# An antibody Fv against a bacterial anti-sigma factor antagonist

The surface that this antibody Fv covers on its target, a bacterial anti-sigma factor antagonist, is mostly helical. It combines a tryptophan and several aliphatic side chains with serines, threonines and charged groups.

Target sequence: MEQKSIHMEQKTHTTPDGTSVIVLTPNGRLDITTAWQFRLKLQECISKLSHHVVVNLGQVNFIDSSGLTSLVAGMRDADKVRGSFRICNVHPEAKLVFEVTMMDSVFEIFDTEEEALEGVPRGIAS

Starting Fv: VH: QITLKESGPTLVKPTQTLTLTCTFSGFSLSDFDVIISWIRQPPGKALEWLASILFLDQKVYNPSLKSRLTVTKDTSKNQVVLTMTNMDPVDTATYYCARLEDIYILYWGQGTLVTVSS VL: DIQMTQSPSSLSTSVGDRVTITCRASQDIEIGVAWYQQKPGKAPKLLIYDASNLASGVASRFSGSGSGTDFTFTISSLQPEDVATYFCQQIYEYPFTFGQGTKLEIK

Backbone model:
């Protein structure tokens, strides 16, 4: 098994009421070789940049249980600071992992990045 | 209440295979976020991660020991089993099973000392 | 493998003193550090995760800081029940490795 770095694009979105949201777009696979680094990036975003994170999975072609665990950890971190954690653009093959794990009922999942951003709670980070 | 308990032999001879069982209560191995790890601590030395078994039966092994390790689970018994082949006196350690919360170890068993002696 | 070099190896100090323990990683690991307390004869207990976050139920006198390669664990005012071995763990890159530990004693 080879350790790999995962490429992630990060951008800041400001909602109409002035709330900062970080959009994180990992590229490639969220599996045992990348999930831990992705998890740490999520924590950095939530703790240092914004309590509100959208993860755009549109560039993610594979997720395993390690990748799913990293997303759960990000959701928990956001909840601890009264923030939000939203997922968008899940590919059909990756969607299967969410469905078999029942995580499609646990995460806030949106078809598009725009829809995920529109739902961000207004004005308060705790 | 989450608890973990290690069971198995406390003394093995060199070259023998060690089999340790971790039995859980307070959660199910079929729960979506369950990751179980085996960690050992030789007397007076640092902890060493051995293996993890993830929620979808994915397994991860310490590369330095991978050829000697096998981890399996039995969901019906709420158990995870570690097998380590070709034991040597340097493998004498306290063996822990643990459950991760997030990626950090939050729930530990009490540990079982395994002595490997000729 | 990422090496975690912990210092000091042992420390003896007085109740009420500030205690500082450091870990240095052999490469940049961002904030991927956890700190554990292990009392004699007991399993380890998580104190700090992601370099600076206090684990649930852990006393506020414990804290952590750092990023990159240099990490610090602090007890602001040492209490008698804090006699233990403390160690760091990196969780940035497989395999996850631990520091050698710091044995803390009270004079």
């Amino acid at each position: 098994m080879e350790q790999k770095s995962i490429h992630m694009e990060q951008k800041t979105h400001t909602t109409p009421d002035g709330t900062s949201v970080i959009v994180l777009t990992p590229n490639g696979r969220l599996d045992i070789t990348t999930a831990w680094q992705f998890r740490l990036k999520l924590q950095e975003c939530i703790s240092k940049l914004s309590h509100h994170v959208v993860v755009n999975l549109g560039q993610v072609n594979f997720i395993d249980s390690s990748g799913l665990t990293s997303l759960v950890a990000g959701m928990r971190d956001a909840d601890k600071v009264r923030g939000s954690f939203r997922i968008c653009n899940v590919h059909p093959e990756a969607k299967l992992v969410f469905e078999v794990t029942m995580m499609d009922s646990v995460f806030e999942i949106f078809d598009t990045e725009e829809e995920a951003l529109e739902g961000v709670p207004r004005g308060i980070a705790s | 209440q989450i608890t973990l308990k290690e069971s198995g032999p406390t003394l093995v001879k060199p070259t023998q295979t060690l089999t340790l069982t971790c039995t859980f209560s307070g959660f199910s191995l079929s729960d979506f976020d369950v990751i179980i790890s085996w960690i050992r601590q030789p007397p007076g030395k640092a902890l060493e991660w051995l293996a993890s078994i993830l929620f979808l039966d994915q397994k991860v092994y310490n590369p330095s020991l991978k050829s000697r390790l096998t981890v399996t689970k039995d969901t019906s018994k709420n158990q995870v089993v570690l097998t380590m082949t070709n034991m040597d006196p340097v493998d004498t350690a306290t063996y822990y099973c643990a459950r991760l919360e997030d990626i950090y170890i939050l729930y530990w068993g009490q540990g079982t000392l395994v002595t490997v002696s000729s | 493998d990422i090496q975690m070099t912990q210092s000091p190896s042992s420390l003896s100090t007085s109740v009420g003193d500030r205690v500082t323990i450091t870990c240095r990683a052999s490469q940049d690991i961002e904030i991927g550090v956890a700190w554990y307390q292990q009392k004699p004869g007991k399993a380890p207990k998580l104190l700090i995760y992601d370099a600076s976050n206090l684990a649930s139920g852990v006393a506020s006198r414990f804290s952590g800081s750092g990023s990159g390669t240099d990490f610090t664990f602090t007890i602001s005012s040492l209490q008698p029940e804090d006699v233990a071995t403390y160690f760091c763990q990196q969780i940035y890159e497989y395999p996850f490795t631990f520091g050698q530990g710091t044995k803390l004693e009270i004079k």

All structures and outcomes here are computed, with effects on binding inferred from modelled complexes rather than measured. Binder residues carry H: or L: for the heavy or light chain, target residues have no prefix, and numbering is sequential along each chain. Each candidate is made from, and compared with, the reference, meaning the best design so far.

## The light chain near Trp36 and the target's loops

L:Phe96 to Pro is predicted to be beneficial. The phenylalanine in CDR-L3 rests against Trp36, whereas proline has no steady contact at this stage. The Fv shifts, bringing L:Ile91 onto Trp36 and L:Tyr94 onto Thr33, although H:Asp33 loses its salt bridge to Arg76. The smaller residue may let its neighbors settle closer. This candidate becomes the reference.

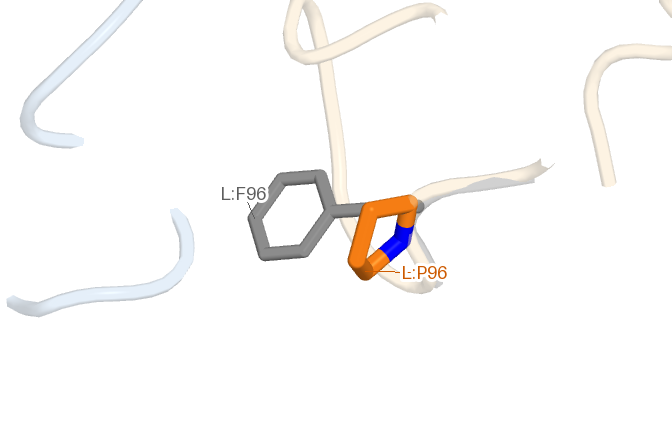
L:Phe96 to Pro, with the old binder laid onto the new pose; close-ups show the old side chain gray, the new one orange and target residues, where near enough, blue. Here and below, any dashes link polar atoms that lie close in one sampled model; the description keeps to bonds found in a majority of the models.

H:Gln58 to Asn together with L:Ile29 to Tyr scores far below the reference. The glutamine lies against Asp64 and the isoleucine only grazes Trp36; with both replaced, the Fv cannot be placed reliably. Shorter reach or added bulk could be responsible, and the two cannot be separated.

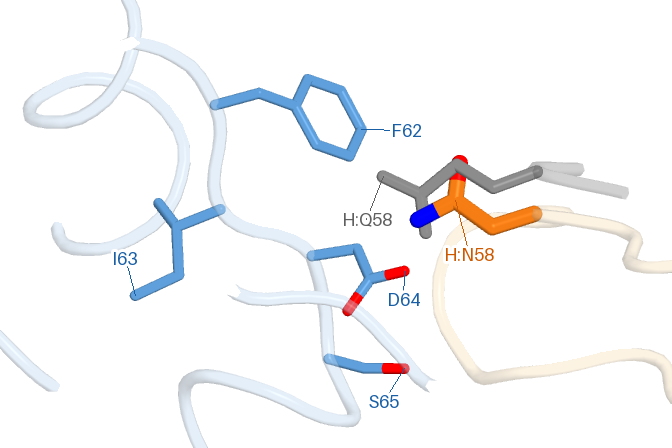
H:Gln58 to Asn beside Phe62, Ile63, Asp64 and Ser65.

L:Tyr94 to Ser is predicted to be strongly deleterious. The ring covers the target's Ile32 and Thr33, and the serine variant yields no dependable complex. A small polar group probably leaves this patch uncovered.

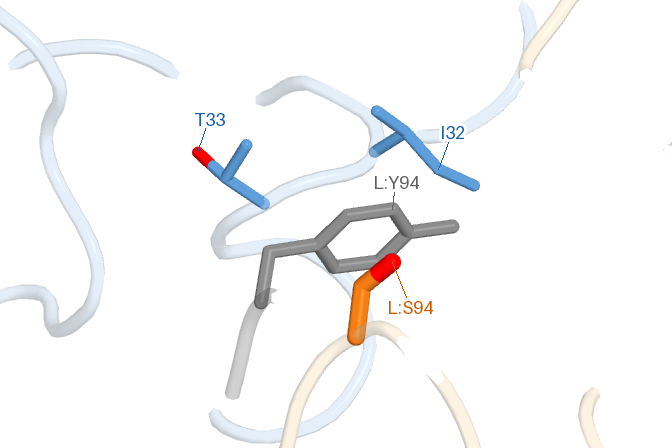
L:Tyr94 to Ser, with Ile32 and Thr33.

## The Met103 patch and the surroundings of Trp36

H:Phe32 to Met scores level with the reference and is not kept. In CDR-H1, phenylalanine touches Leu68 and Thr101, while methionine reaches Met103 and Val106 in a shifted pose. One set of largely nonpolar contacts seems to substitute for another.

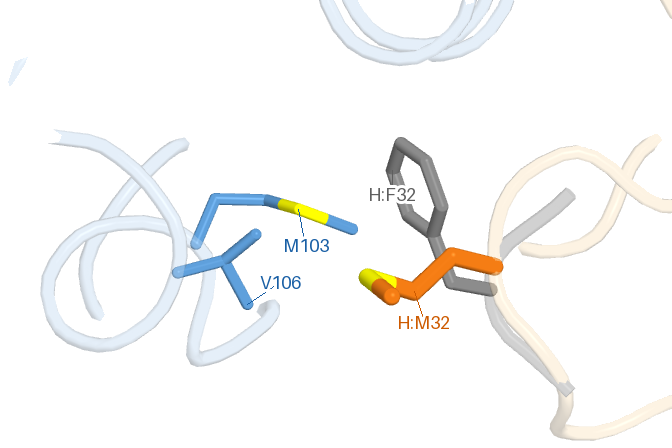
H:Phe32 to Met near Met103 and Val106, with the old binder overlaid on the new pose.

H:Ile103 to Phe scores above the reference and is carried forward. Isoleucine at this CDR-H3 position meets only Trp36, but the ring also reaches Ala35, Arg39 and Ser70. Spanning these helical segments apparently outweighs the loss of the salt bridge between H:Asp102 and Arg39.

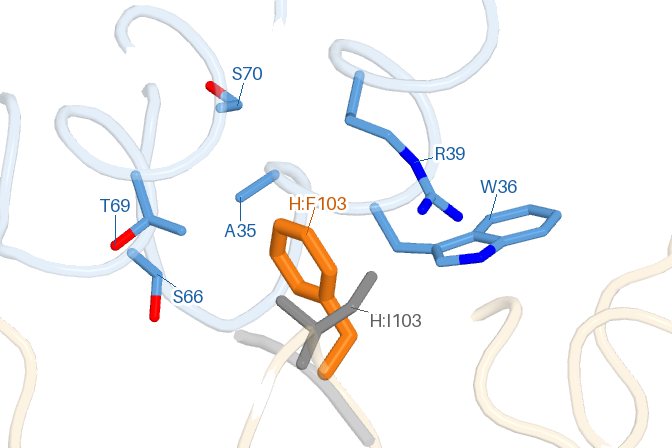
H:Ile103 to Phe among Ala35, Trp36, Arg39, Ser66, Thr69 and Ser70.

L:Gly32 to Leu is predicted to be very harmful. This CDR-L1 glycine just brushes Trp36, and with leucine no convincing arrangement emerges. There may be little room for a side chain here.

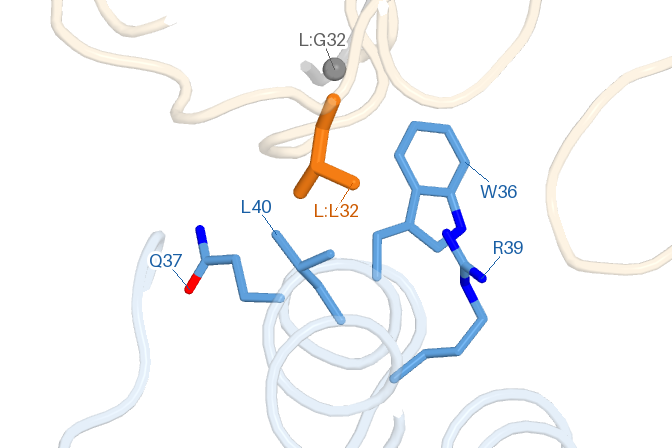
L:Gly32 to Leu facing Trp36, Gln37, Arg39 and Leu40.

For L:Tyr94 to Ile, the predicted effect is neutral, and tyrosine stays. As the pose shifts, isoleucine keeps the contact with Ile32 and exchanges Thr33 for Trp36. Set beside the serine result, this suggests that nonpolar bulk matters more than aromaticity.

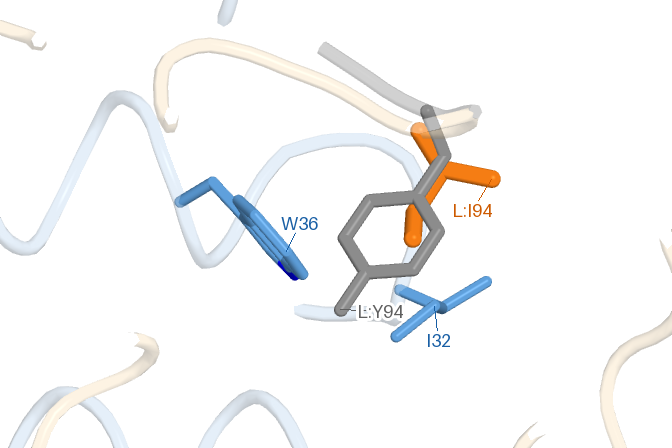
L:Tyr94 to Ile near Ile32 and Trp36, with the old binder overlaid on the new pose.

H:Phe32 to Val scores below the reference. Phenylalanine now contacts Leu68, Thr101 and Met103, with a backbone hydrogen bond to Ser65; valine retains only Thr101. It is probably too short to span the patch.

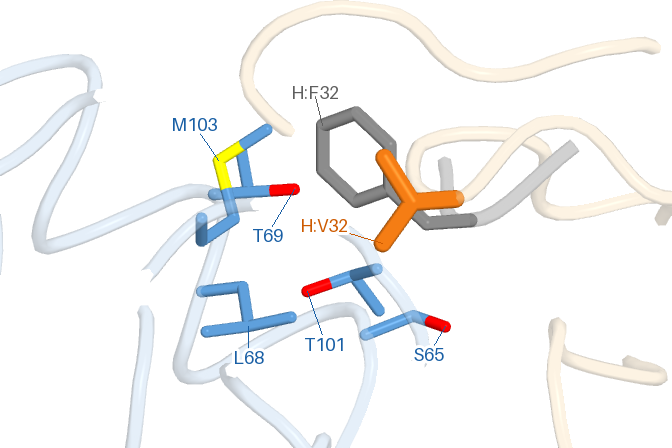
H:Phe32 to Val, with Ser65, Leu68, Thr101 and Met103.

With L:Gly32 to Asp, the candidate scores far below the reference. Glycine's glancing contact with Trp36 gives way to an uncertain placement of the whole Fv. Because a charged and a nonpolar replacement fare alike, size or backbone geometry is a likelier cause than polarity.

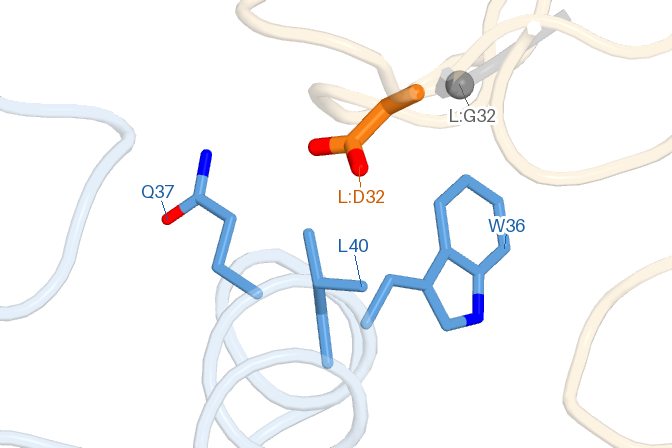
L:Gly32 to Asp facing Trp36, Gln37 and Leu40.

## Ser65, Arg39 and the CDR-L3 loop

H:Phe55 to Asn combined with H:Tyr104 to Ile is predicted to be helpful, and both mutations enter the reference. H:Asn55 makes a backbone hydrogen bond with Ser65 in place of the ring's contact with Thr101. H:Ile104 leans on Arg39, replacing the tyrosine's hydrogen bond to Trp36. The pose shifts, restoring the salt bridge from H:Asp33 to Arg76 and setting H:Leu56 against Thr101. The gain may lie in this overall reseating, and neither mutation can be credited alone.

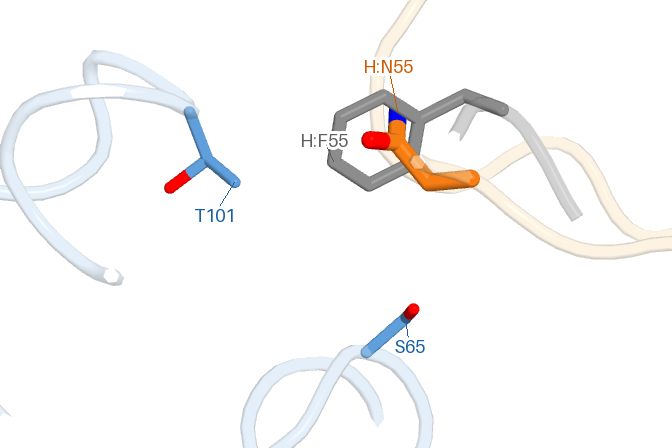
H:Phe55 to Asn near Ser65 and Thr101, with the old binder overlaid on the new pose.

L:Gln90 to Met is predicted to be deleterious. Both side chains scarcely reach Trp36, so direct contacts do not explain the result. H:Ile104 comes away from Arg39, which hints at an indirect effect on the loops.

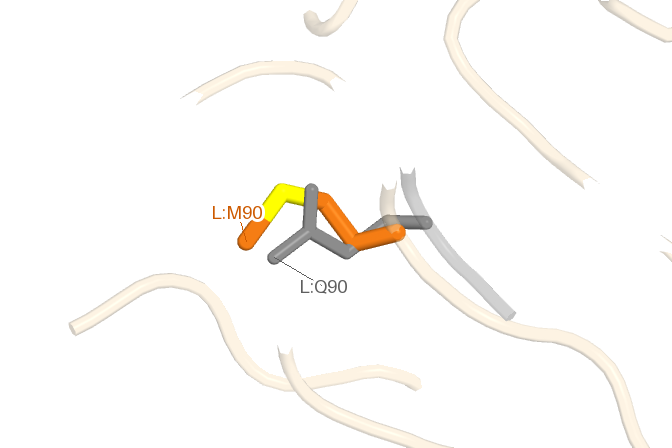
L:Gln90 to Met, with no target residue close enough to draw.

H:Leu54 to Phe is predicted to be harmless but brings no advantage, so leucine remains. Both lie over Ser65 and Ser66, and the ring additionally reaches Ile32. This CDR-H2 site appears to tolerate extra bulk without rewarding it.

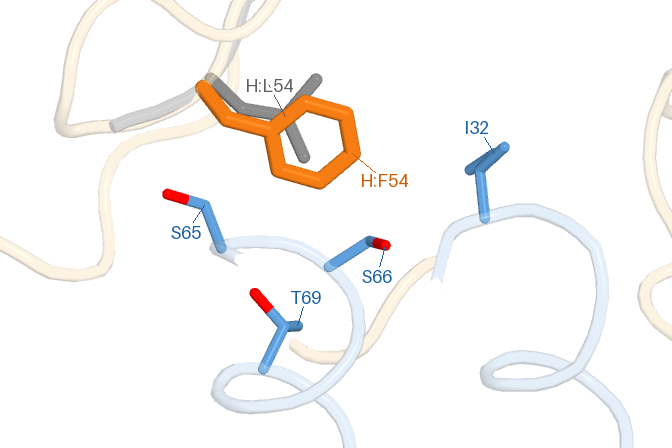
H:Leu54 to Phe beside Ile32, Ser65, Ser66 and Thr69.

The reversal L:Pro96 to Phe scores below the reference. By now proline itself touches Trp36. Phenylalanine does too, but L:Ile91 loses its hold on that residue, and new contacts elsewhere do not compensate. The exchange thus favors proline in both directions, plausibly because it lets L:Ile91 approach the indole ring.

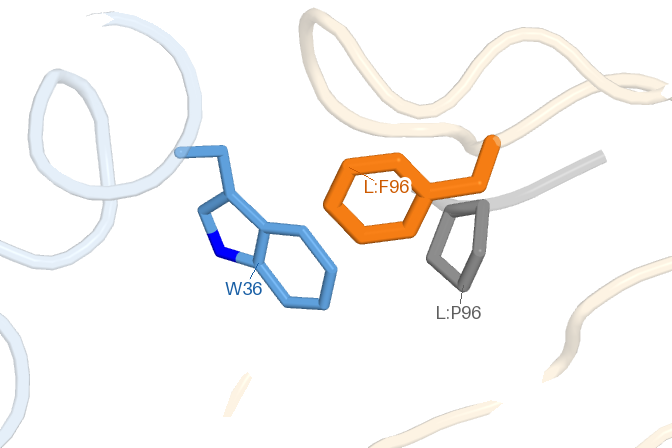
L:Pro96 to Phe next to Trp36.

## The Ile32 loop and the helices facing the heavy chain

The prediction for L:Tyr94 to Arg is harmful. Arginine preserves the contact with Ile32, so lost packing is no obvious explanation. Its long stem may partly replace the ring, while its charge suits a nonpolar neighbor poorly.

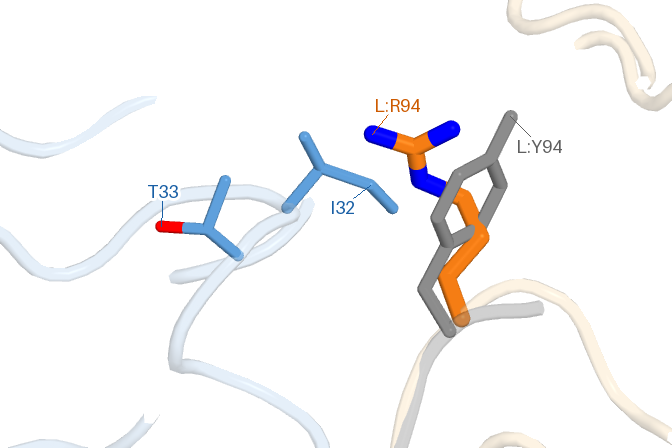
L:Tyr94 to Arg, with Ile32 and Thr33.

H:Phe32 to Ile scores about the same as the reference, which keeps phenylalanine. The ring here sits on Val72 and Met103, whereas isoleucine meets Leu68, Thr101 and Met103. Like methionine, and unlike valine, it reaches Met103, which may be what this position requires.

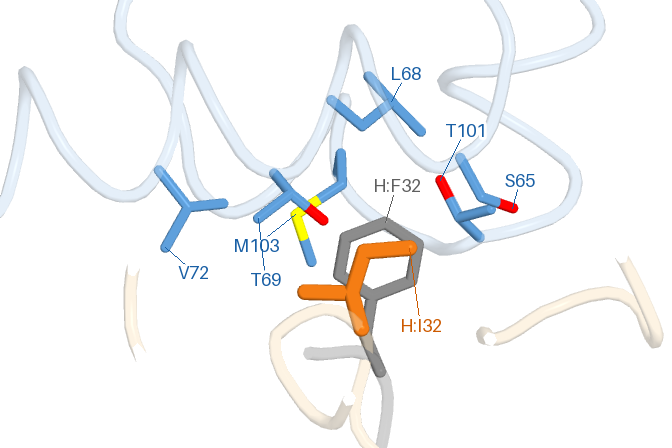
H:Phe32 to Ile among Leu68, Val72, Thr101 and Met103.

H:Phe103 to Tyr is predicted to be deleterious. Both rings contact Ala35, Trp36, Arg39, Ser66, Thr69 and Ser70, and tyrosine adds hydrogen bonds to the backbone of Ser66 and Ser70. Meanwhile H:Ile104 parts from Arg39. The new bonds may not repay the cost of stripping water from the hydroxyl and fitting it into a snug site.

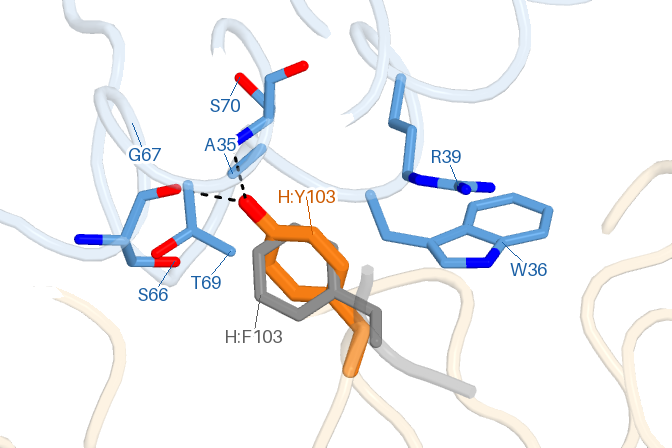
H:Phe103 to Tyr among Ala35, Trp36, Arg39, Ser66, Thr69 and Ser70.

## The interface as a whole

The best design carries L:Phe96 to Pro, H:Ile103 to Phe, H:Phe55 to Asn and H:Tyr104 to Ile. It scores far above the starting Fv, and its interface is predicted with moderate confidence.

Final Fv: VH: QITLKESGPTLVKPTQTLTLTCTFSGFSLSDFDVIISWIRQPPGKALEWLASILNLDQKVYNPSLKSRLTVTKDTSKNQVVLTMTNMDPVDTATYYCARLEDFIILYWGQGTLVTVSS VL: DIQMTQSPSSLSTSVGDRVTITCRASQDIEIGVAWYQQKPGKAPKLLIYDASNLASGVASRFSGSGSGTDFTFTISSLQPEDVATYFCQQIYEYPPTFGQGTKLEIK

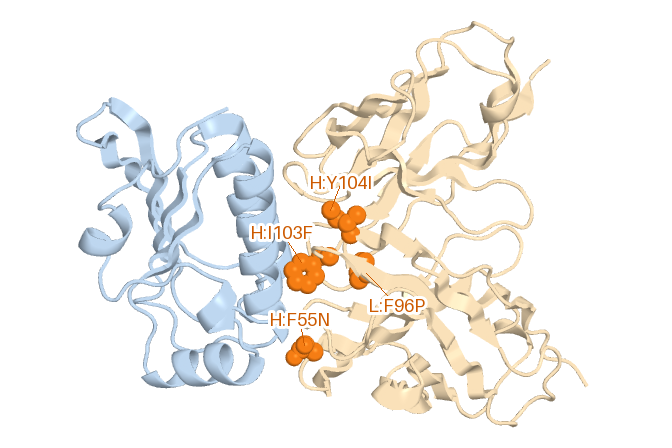
The final complex, with the target pale blue, the binder pale orange and side chains that differ from the start as orange spheres.

The predictions favor a nonpolar core around the target's Trp36. Phenylalanine at H:103 spans the helices, while a compact proline at L:96 shares the indole with L:Ile91. On the flanks, sizeable hydrophobic side chains are preferred: Phe, Met or Ile at H:32 for the Met103 patch, and Tyr or Ile at L:94 for Ile32. Leu and Phe serve equally at H:54, and H:Asn55 and H:Ile104 are supported as a pair. In the model, H:Asp33 and H:Asp102 form salt bridges with Arg76, as L:Asp50 does with Arg39, although no candidate tests them directly.

The predictions argue against replacing L:Gly32 with Leu or Asp, or L:Gln90 with Met, even though both positions hardly touch the target. They also disfavor a small polar or positively charged residue at L:94, a side chain as short as valine at H:32, and a hydroxyl on the ring at H:103.